A nanobody against the C-terminal domain of elongation factor 1-gamma

The starting design is a 120-residue nanobody that sits against the C-terminal domain of elongation factor 1-gamma from Prunus avium. Nothing here is measured in a lab: every structure and every outcome is computed.

Starting design: QVQLVESGGGLVQAGGSLRLSCAASGFTSSISKSAWFRRAPGKEREFVAYIIRRGDYTEYTDSVKGRFTISRDHAKNTVSLQMNSLRPEDTAVYYCAKELGDDSYGFDYWGQGTRVTVSA

Target: PKNPLDLLPPSNMVLDDWKRLYSNTKTNFREVAIKGFWDMYDPEGYSLWFCEYKYNDENTVSFVTLNKVGGFLQRMDLARKYAFGKMLVIGSEPPFKVKGLWLFRGQEIPPFVMEECYDMELYNWTKVDLSDENQKERVNQVIEDQEPFEGEALLDAKCFK

Residues are numbered sequentially along each chain, not by an antibody scheme. The binder's framework residues Phe37 and Phe47 meet Phe63 on a target helix, while CDR2 lies across target Ser62, Leu66 and Leu155. CDR3 follows the end of the target chain around Lys158 and Cys159, and Lys33 of CDR1 pairs with target Asp156. Each candidate makes one edit to the current lead, initially this design, and is compared with it.

Candidate 1. Is there any binding benefit from G55R? Prediction: Yes, a large one. Gly55 in the binder's CDR2 has no side chain and no lasting contact with the target. Arginine hydrogen-bonds to the backbone of target Gly91 and Leu154 and rests against Ser92 and Ala153. Its long reach and hydrogen-bond donors suit exposed backbone carbonyls, which probably outweighs the contacts lost at binder Gly101 and Phe107. This candidate becomes the current lead.

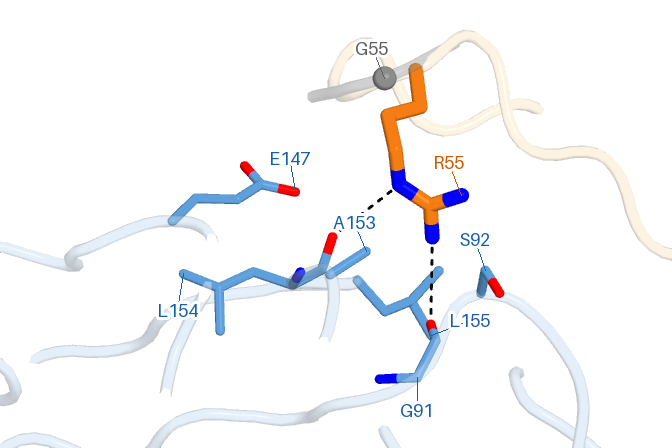
G55R beside target Gly91, Ser92, Ala153 and Leu154, with the old residue gray, the new one orange and target residues blue. These views use one predicted model apiece and draw its polar contacts as dashes; the text follows the consensus of the predictions, so the two can differ.

Candidate 2. Does D102S improve binding, or is it a liability? Prediction: It is a serious liability. Asp102 in the binder's CDR3 hydrogen-bonds to target Tyr22. Serine keeps the backbone pairing with target Cys159, touches Lys158 and removes a like charge near Asp145, but it gives up the Tyr22 bond. Binder Tyr50 also loses hydrogen bonds to target Ser62 and Phe63. These losses appear to outweigh any relief from repulsion, and the edit is dropped.

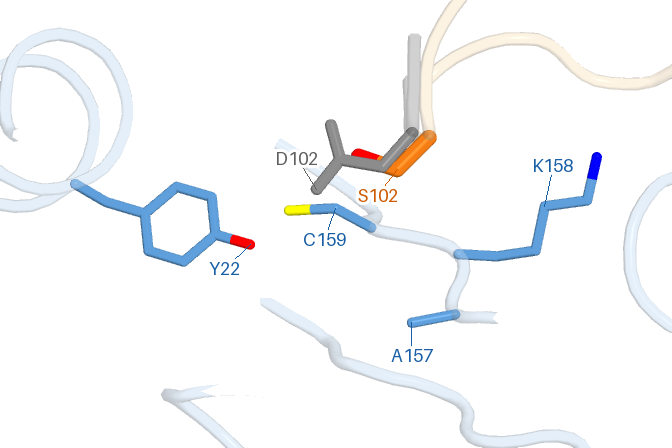
D102S with target Tyr22, Lys158 and Cys159.

Candidate 3. Is Y57K best labelled a gain, a loss or neutral for binding? Prediction: A large loss. Tyr57 in the binder's CDR2 lies against target Ser62, Phe96 and Leu155. With lysine, the binder has no reliable modelled position, so its new contacts are unknown. A flexible, charged chain is probably a poor substitute for a broad ring on this largely nonpolar patch. Tyr57 stays.

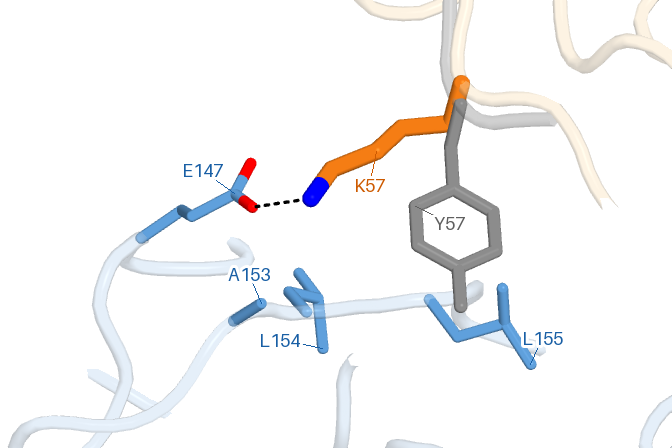
Y57K near target Glu147, Ala153, Leu154 and Leu155, with the old binder laid onto the new pose.

Candidate 4. Gain, loss or no change from S104D? Prediction: Loss. Ser104 in the binder's CDR3 bonds to target Lys158 through its backbone, and aspartate does the same without adding a salt bridge. Next door, binder Tyr105 trades its hydrogen bond to the backbone of target Cys159 for one to Arg80. The added charge may unsettle the loop, though the contacts give no clear cause. The current lead stands.

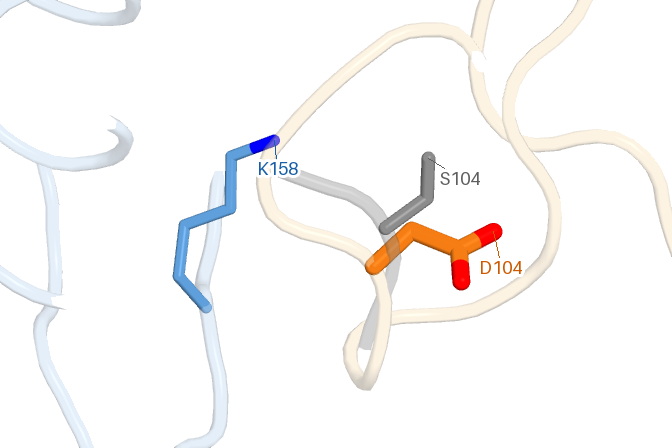
S104D next to target Lys158.

Candidate 5. Does I52L weaken or strengthen the binder's association with the target? Prediction: It strengthens it. Ile52 in the current lead's CDR2 touches only target Leu155, whereas leucine reaches both Leu155 and Leu66. The two side chains are the same size, so branching farther from the backbone seems to fit better between these target leucines. Although binder Glu59 loses some contact with the target helix, I52L joins G55R in the current lead.

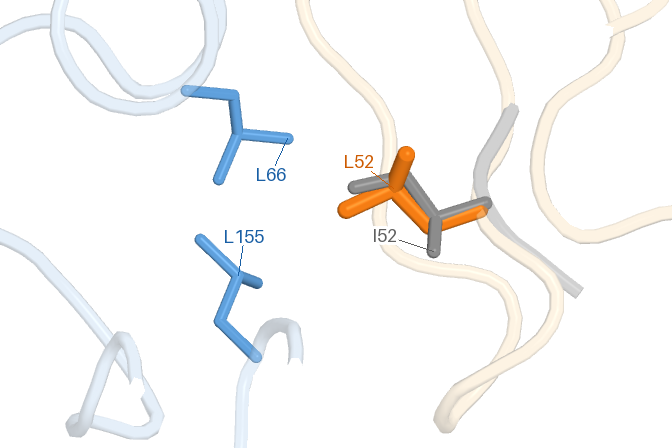
I52L with target Leu66 and Leu155.

Candidate 6. Does R54V bring any binding benefit? Prediction: None, and it is a major liability. Arg54 in the binder's CDR2 forms salt bridges with target Asp145 and Glu147 and lies along Leu154 and Leu155. Valine has no charge and only grazes the leucines, while binder Lys33 loses its salt bridge to target Asp156. Valine is probably too short to cover this surface, and it is not kept.

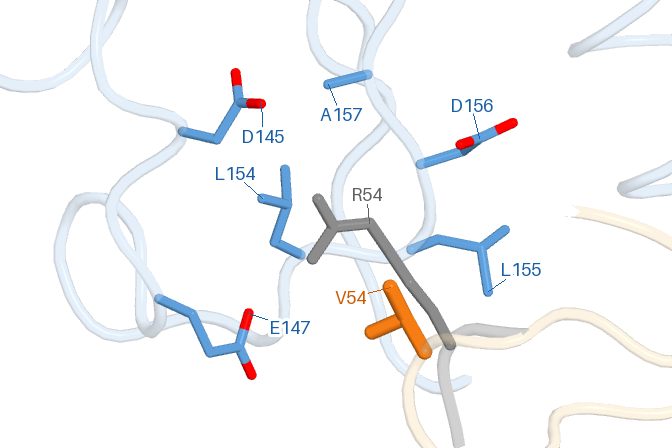
R54V among target Asp145, Glu147, Leu154 and Leu155.

Candidate 7. Is R55G an improvement to binding or a liability? Prediction: A large liability. Returning binder position 55 to glycine removes the hydrogen bonds to the backbone of target Gly91 and Leu154, along with the contact at Ser92 and Ala153. Glycine offers nothing steady in their place, which suggests that arginine still matters with binder Leu52 present. Arg55 stays.

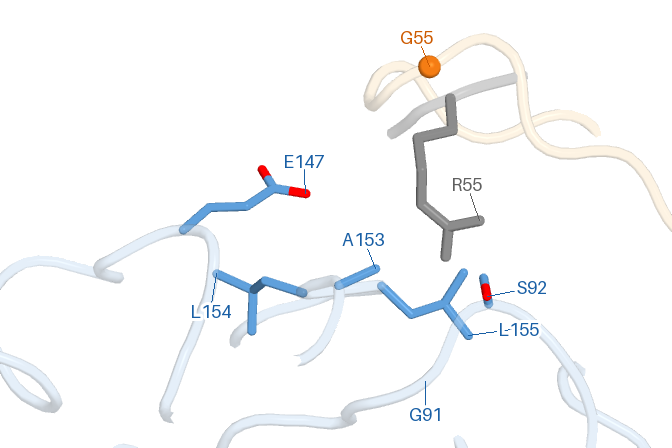
R55G beside target Gly91, Ser92, Ala153 and Leu154.

Candidate 8. For binding, does K33E count as a gain, a loss or neutral? Prediction: A large loss. Lys33 in the binder's CDR1 touches target Leu66 and forms a salt bridge with Asp156, though it also lies near the positive Lys158. The glutamate variant cannot be placed on the target with confidence. Repulsion from target Asp156 is a plausible cause, and the edit is discarded.

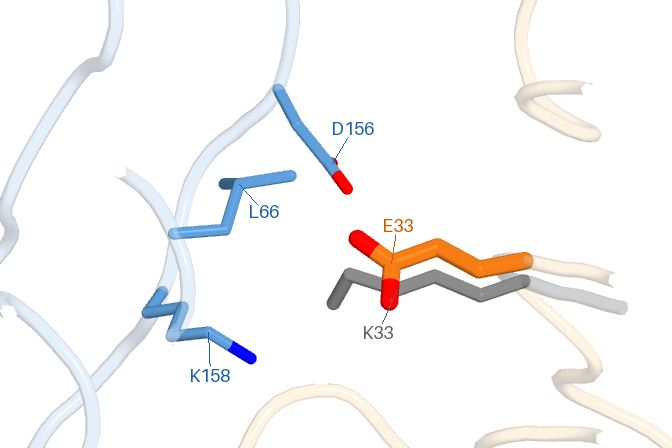
K33E with target Leu66, Asp156 and Lys158.

Candidate 9. Gain, loss or no change from D102S, now that the current lead carries Leu52? Prediction: Loss. As before, serine in this CDR3 position preserves the backbone pairing with target Cys159 but lacks aspartate's hydrogen bond to Tyr22. The shifts elsewhere differ, and this time binder Arg54 loses its salt bridge to target Asp145. The missing Tyr22 bond is common to both cases and so is a likely contributor. The binder keeps Asp102.

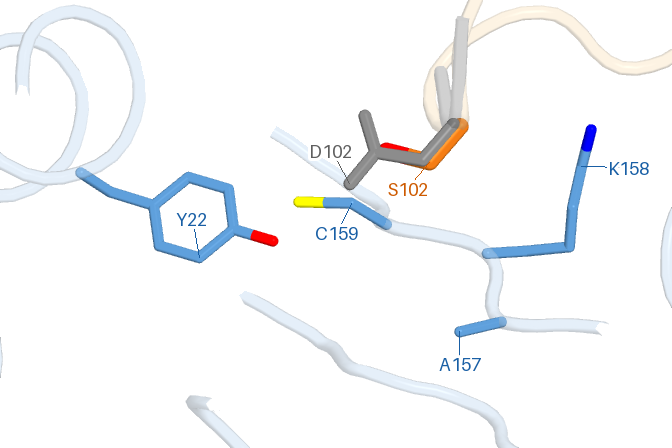
D102S near target Tyr22, Ala157, Lys158 and Cys159.

Candidate 10. Does R54F weaken or strengthen the association? Prediction: Neither, as it stays about the same. Phenylalanine gives up binder Arg54's salt bridges to target Asp145 and Glu147, but keeps contact with Leu154 and Leu155 and extends it to Asp156 and Ala157. Binder Arg53 and Arg55 take over the pairing with the two acids. Broader packing and this handover may explain why phenylalanine is tolerated where valine is not. The current lead retains Arg54.

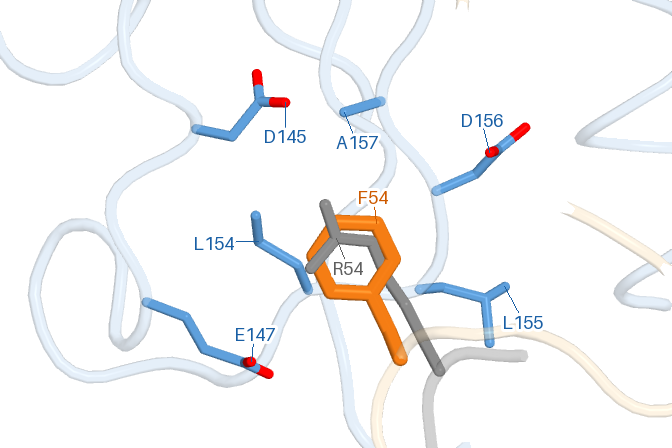
R54F with target Asp145, Glu147 and Leu154 through Ala157.

Candidate 11. Is there any binding benefit from D103V? Prediction: None, and the cost is large. Asp103 in the binder's CDR3 rests against Lys161, the last residue of the target, and forms a salt bridge with it. With valine, no dependable model of the complex emerges. A nonpolar side chain cannot pair with that lysine's charge, which may leave the loop without an anchor. The edit is dropped.

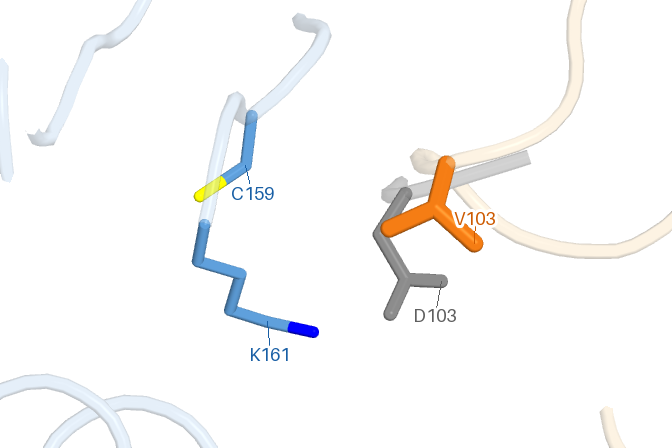
D103V beside target Cys159 and Lys161.

Candidate 12. Does Y105M improve binding, or is it a liability? Prediction: It is a severe liability. Tyr105 in the binder's CDR3 lies on the target helix at Gly70, Leu73 and Gln74 and hydrogen-bonds to the backbone of Cys159. Where the methionine variant would sit is uncertain. A glycine in a helix leaves room for a flat ring, and methionine has neither ring nor hydroxyl, so it probably fills neither role. Tyr105 stays.

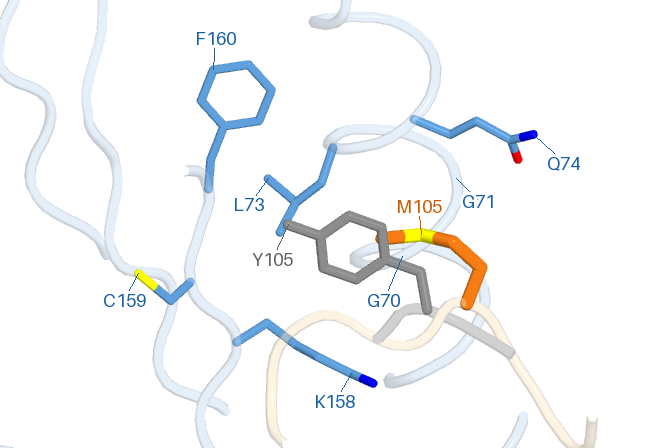
Y105M with target Gly70, Leu73, Gln74 and Cys159.

Candidate 13. Which label fits the effect of R55L on binding: gain, loss or neutral? Prediction: Loss. Leucine at binder position 55 still meets target Ser92 and Ala153 and adds Leu155, but its side chain cannot make arginine's hydrogen bonds to the backbone of Gly91 and Leu154. The setback is milder than with glycine, suggesting that packing supplies part of arginine's value and hydrogen bonding adds to it. The current lead is unchanged.

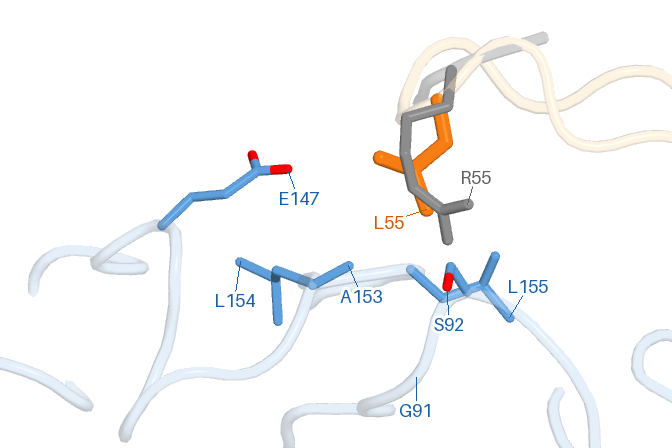
R55L among target Gly91, Ser92, Ala153, Leu154 and Leu155.

Candidate 14. Gain, loss or no change from R55V? Prediction: A large loss. Where binder Arg55 spans target Gly91 and Leu154, valine leaves the complex without a trustworthy arrangement. It lacks arginine's donors, is shorter than leucine and branches close to the backbone, so it may both fall short of the target and constrain CDR2. It is not carried forward.

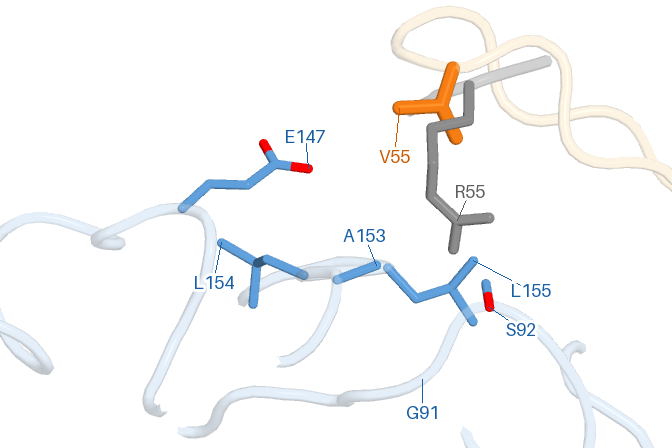
R55V near target Gly91, Ser92, Ala153 and Leu154.

Candidate 15. Does Y50V weaken or strengthen the binder's hold on the target? Prediction: It weakens it greatly. Tyr50 in the binder's CDR2 sits against target Ser62, Phe63 and Leu66, hydrogen-bonding to the first two. Valine merely brushes Phe63, and binder Lys33 also comes away from target Leu66 and Asp156. A small nonpolar side chain seems unable to supply the reach or polar contact that this end of the helix favors. The edit is discarded.

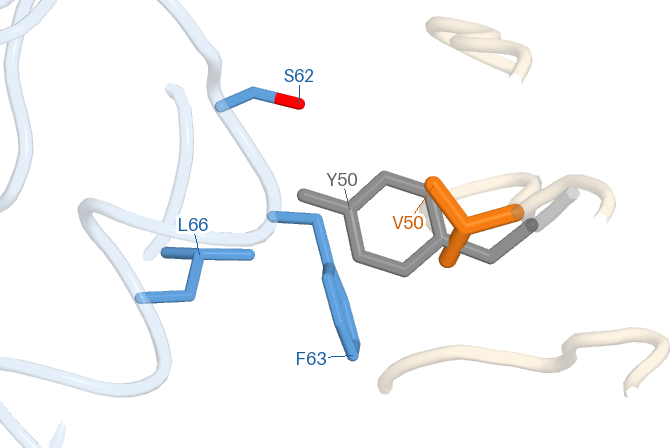
Y50V with target Ser62, Phe63 and Leu66.

Candidate 16. Does Y50H offer any binding benefit? Prediction: Yes, a benefit. Histidine at binder position 50 keeps a ring against target Ser62 and Phe63 and a hydrogen bond to Ser62, features that valine lacks. It gives up tyrosine's bonds to the target backbone and its contact with Leu66. Binder Lys33 also leaves the interface, losing its salt bridge but escaping the like charge of target Lys158. The contacts do not clearly explain the improvement. Y50H joins the current lead.

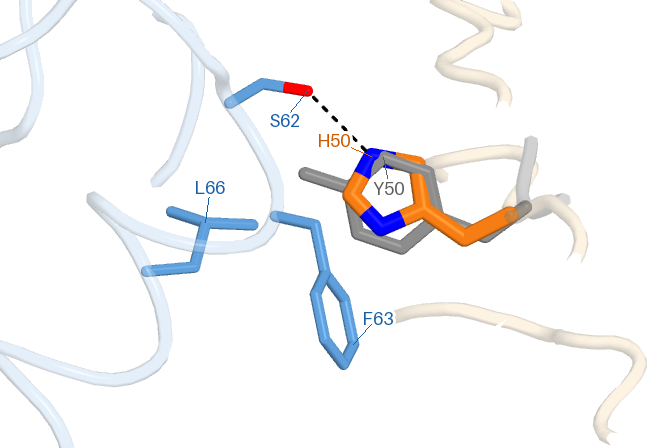
Y50H with target Ser62, Phe63 and Leu66.

Candidate 17. Does D102W improve binding, or is it a liability? Prediction: It is a major liability. Binder Asp102 hydrogen-bonds to target Tyr22 and pairs its backbone with Cys159, while the tryptophan variant yields no convincing placement. The bulky ring may crowd CDR3. Since the small serine also fares worse, aspartate's particular polar fit probably matters as well as size. The edit is dropped.

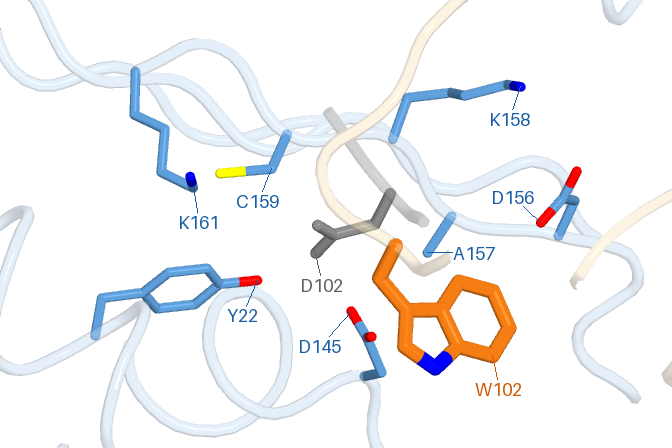
D102W among target Tyr22, Asp145, Lys158 and Cys159.

The best design overall is candidate 16, which carries G55R, I52L and Y50H, all in CDR2. It is predicted to bind far better than the starting design, and its interface is modelled with confidence.

Final design: QVQLVESGGGLVQAGGSLRLSCAASGFTSSISKSAWFRRAPGKEREFVAHILRRRDYTEYTDSVKGRFTISRDHAKNTVSLQMNSLRPEDTAVYYCAKELGDDSYGFDYWGQGTRVTVSA

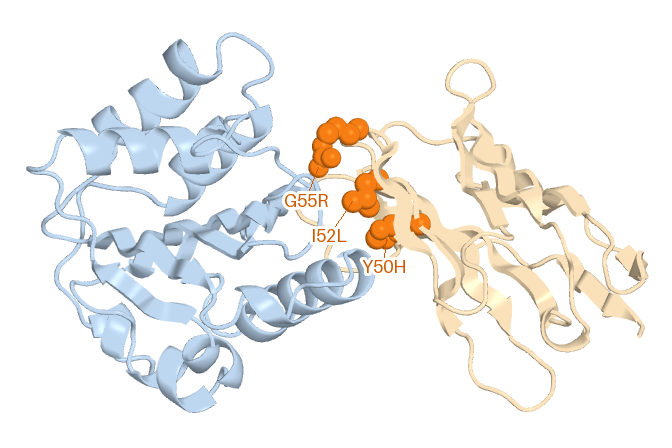
The whole final complex, with the target pale blue, the binder pale orange and the side chains that differ from the start as orange spheres.

What does this target want from a binder? In CDR2, the predictions favor a polar ring at position 50 against target Ser62 and Phe63, with histidine ahead of tyrosine, and leucine at 52 between target Leu66 and Leu155. They favor a large side chain at 54, either arginine or phenylalanine, along target Leu154 and Leu155. Arginine is preferred at 55, where it reaches the target backbone, and tyrosine over lysine at 57. Binder Phe37, Phe47 and Phe107 surround target Phe63 in the final model, although no edit tests them.

In CDR3, the predictions favor keeping the backbone hydrogen bonds to target Lys158 and Cys159, with Asp102 facing target Tyr22, Asp103 paired with target Lys161, and Tyr105 lying over target Gly70. On the binder, they argue against valine at 50, 54, 55 or 103, glycine or leucine at 55, serine or tryptophan at 102, methionine at 105, and new negative charges at 33 or 104, even with a target lysine nearby.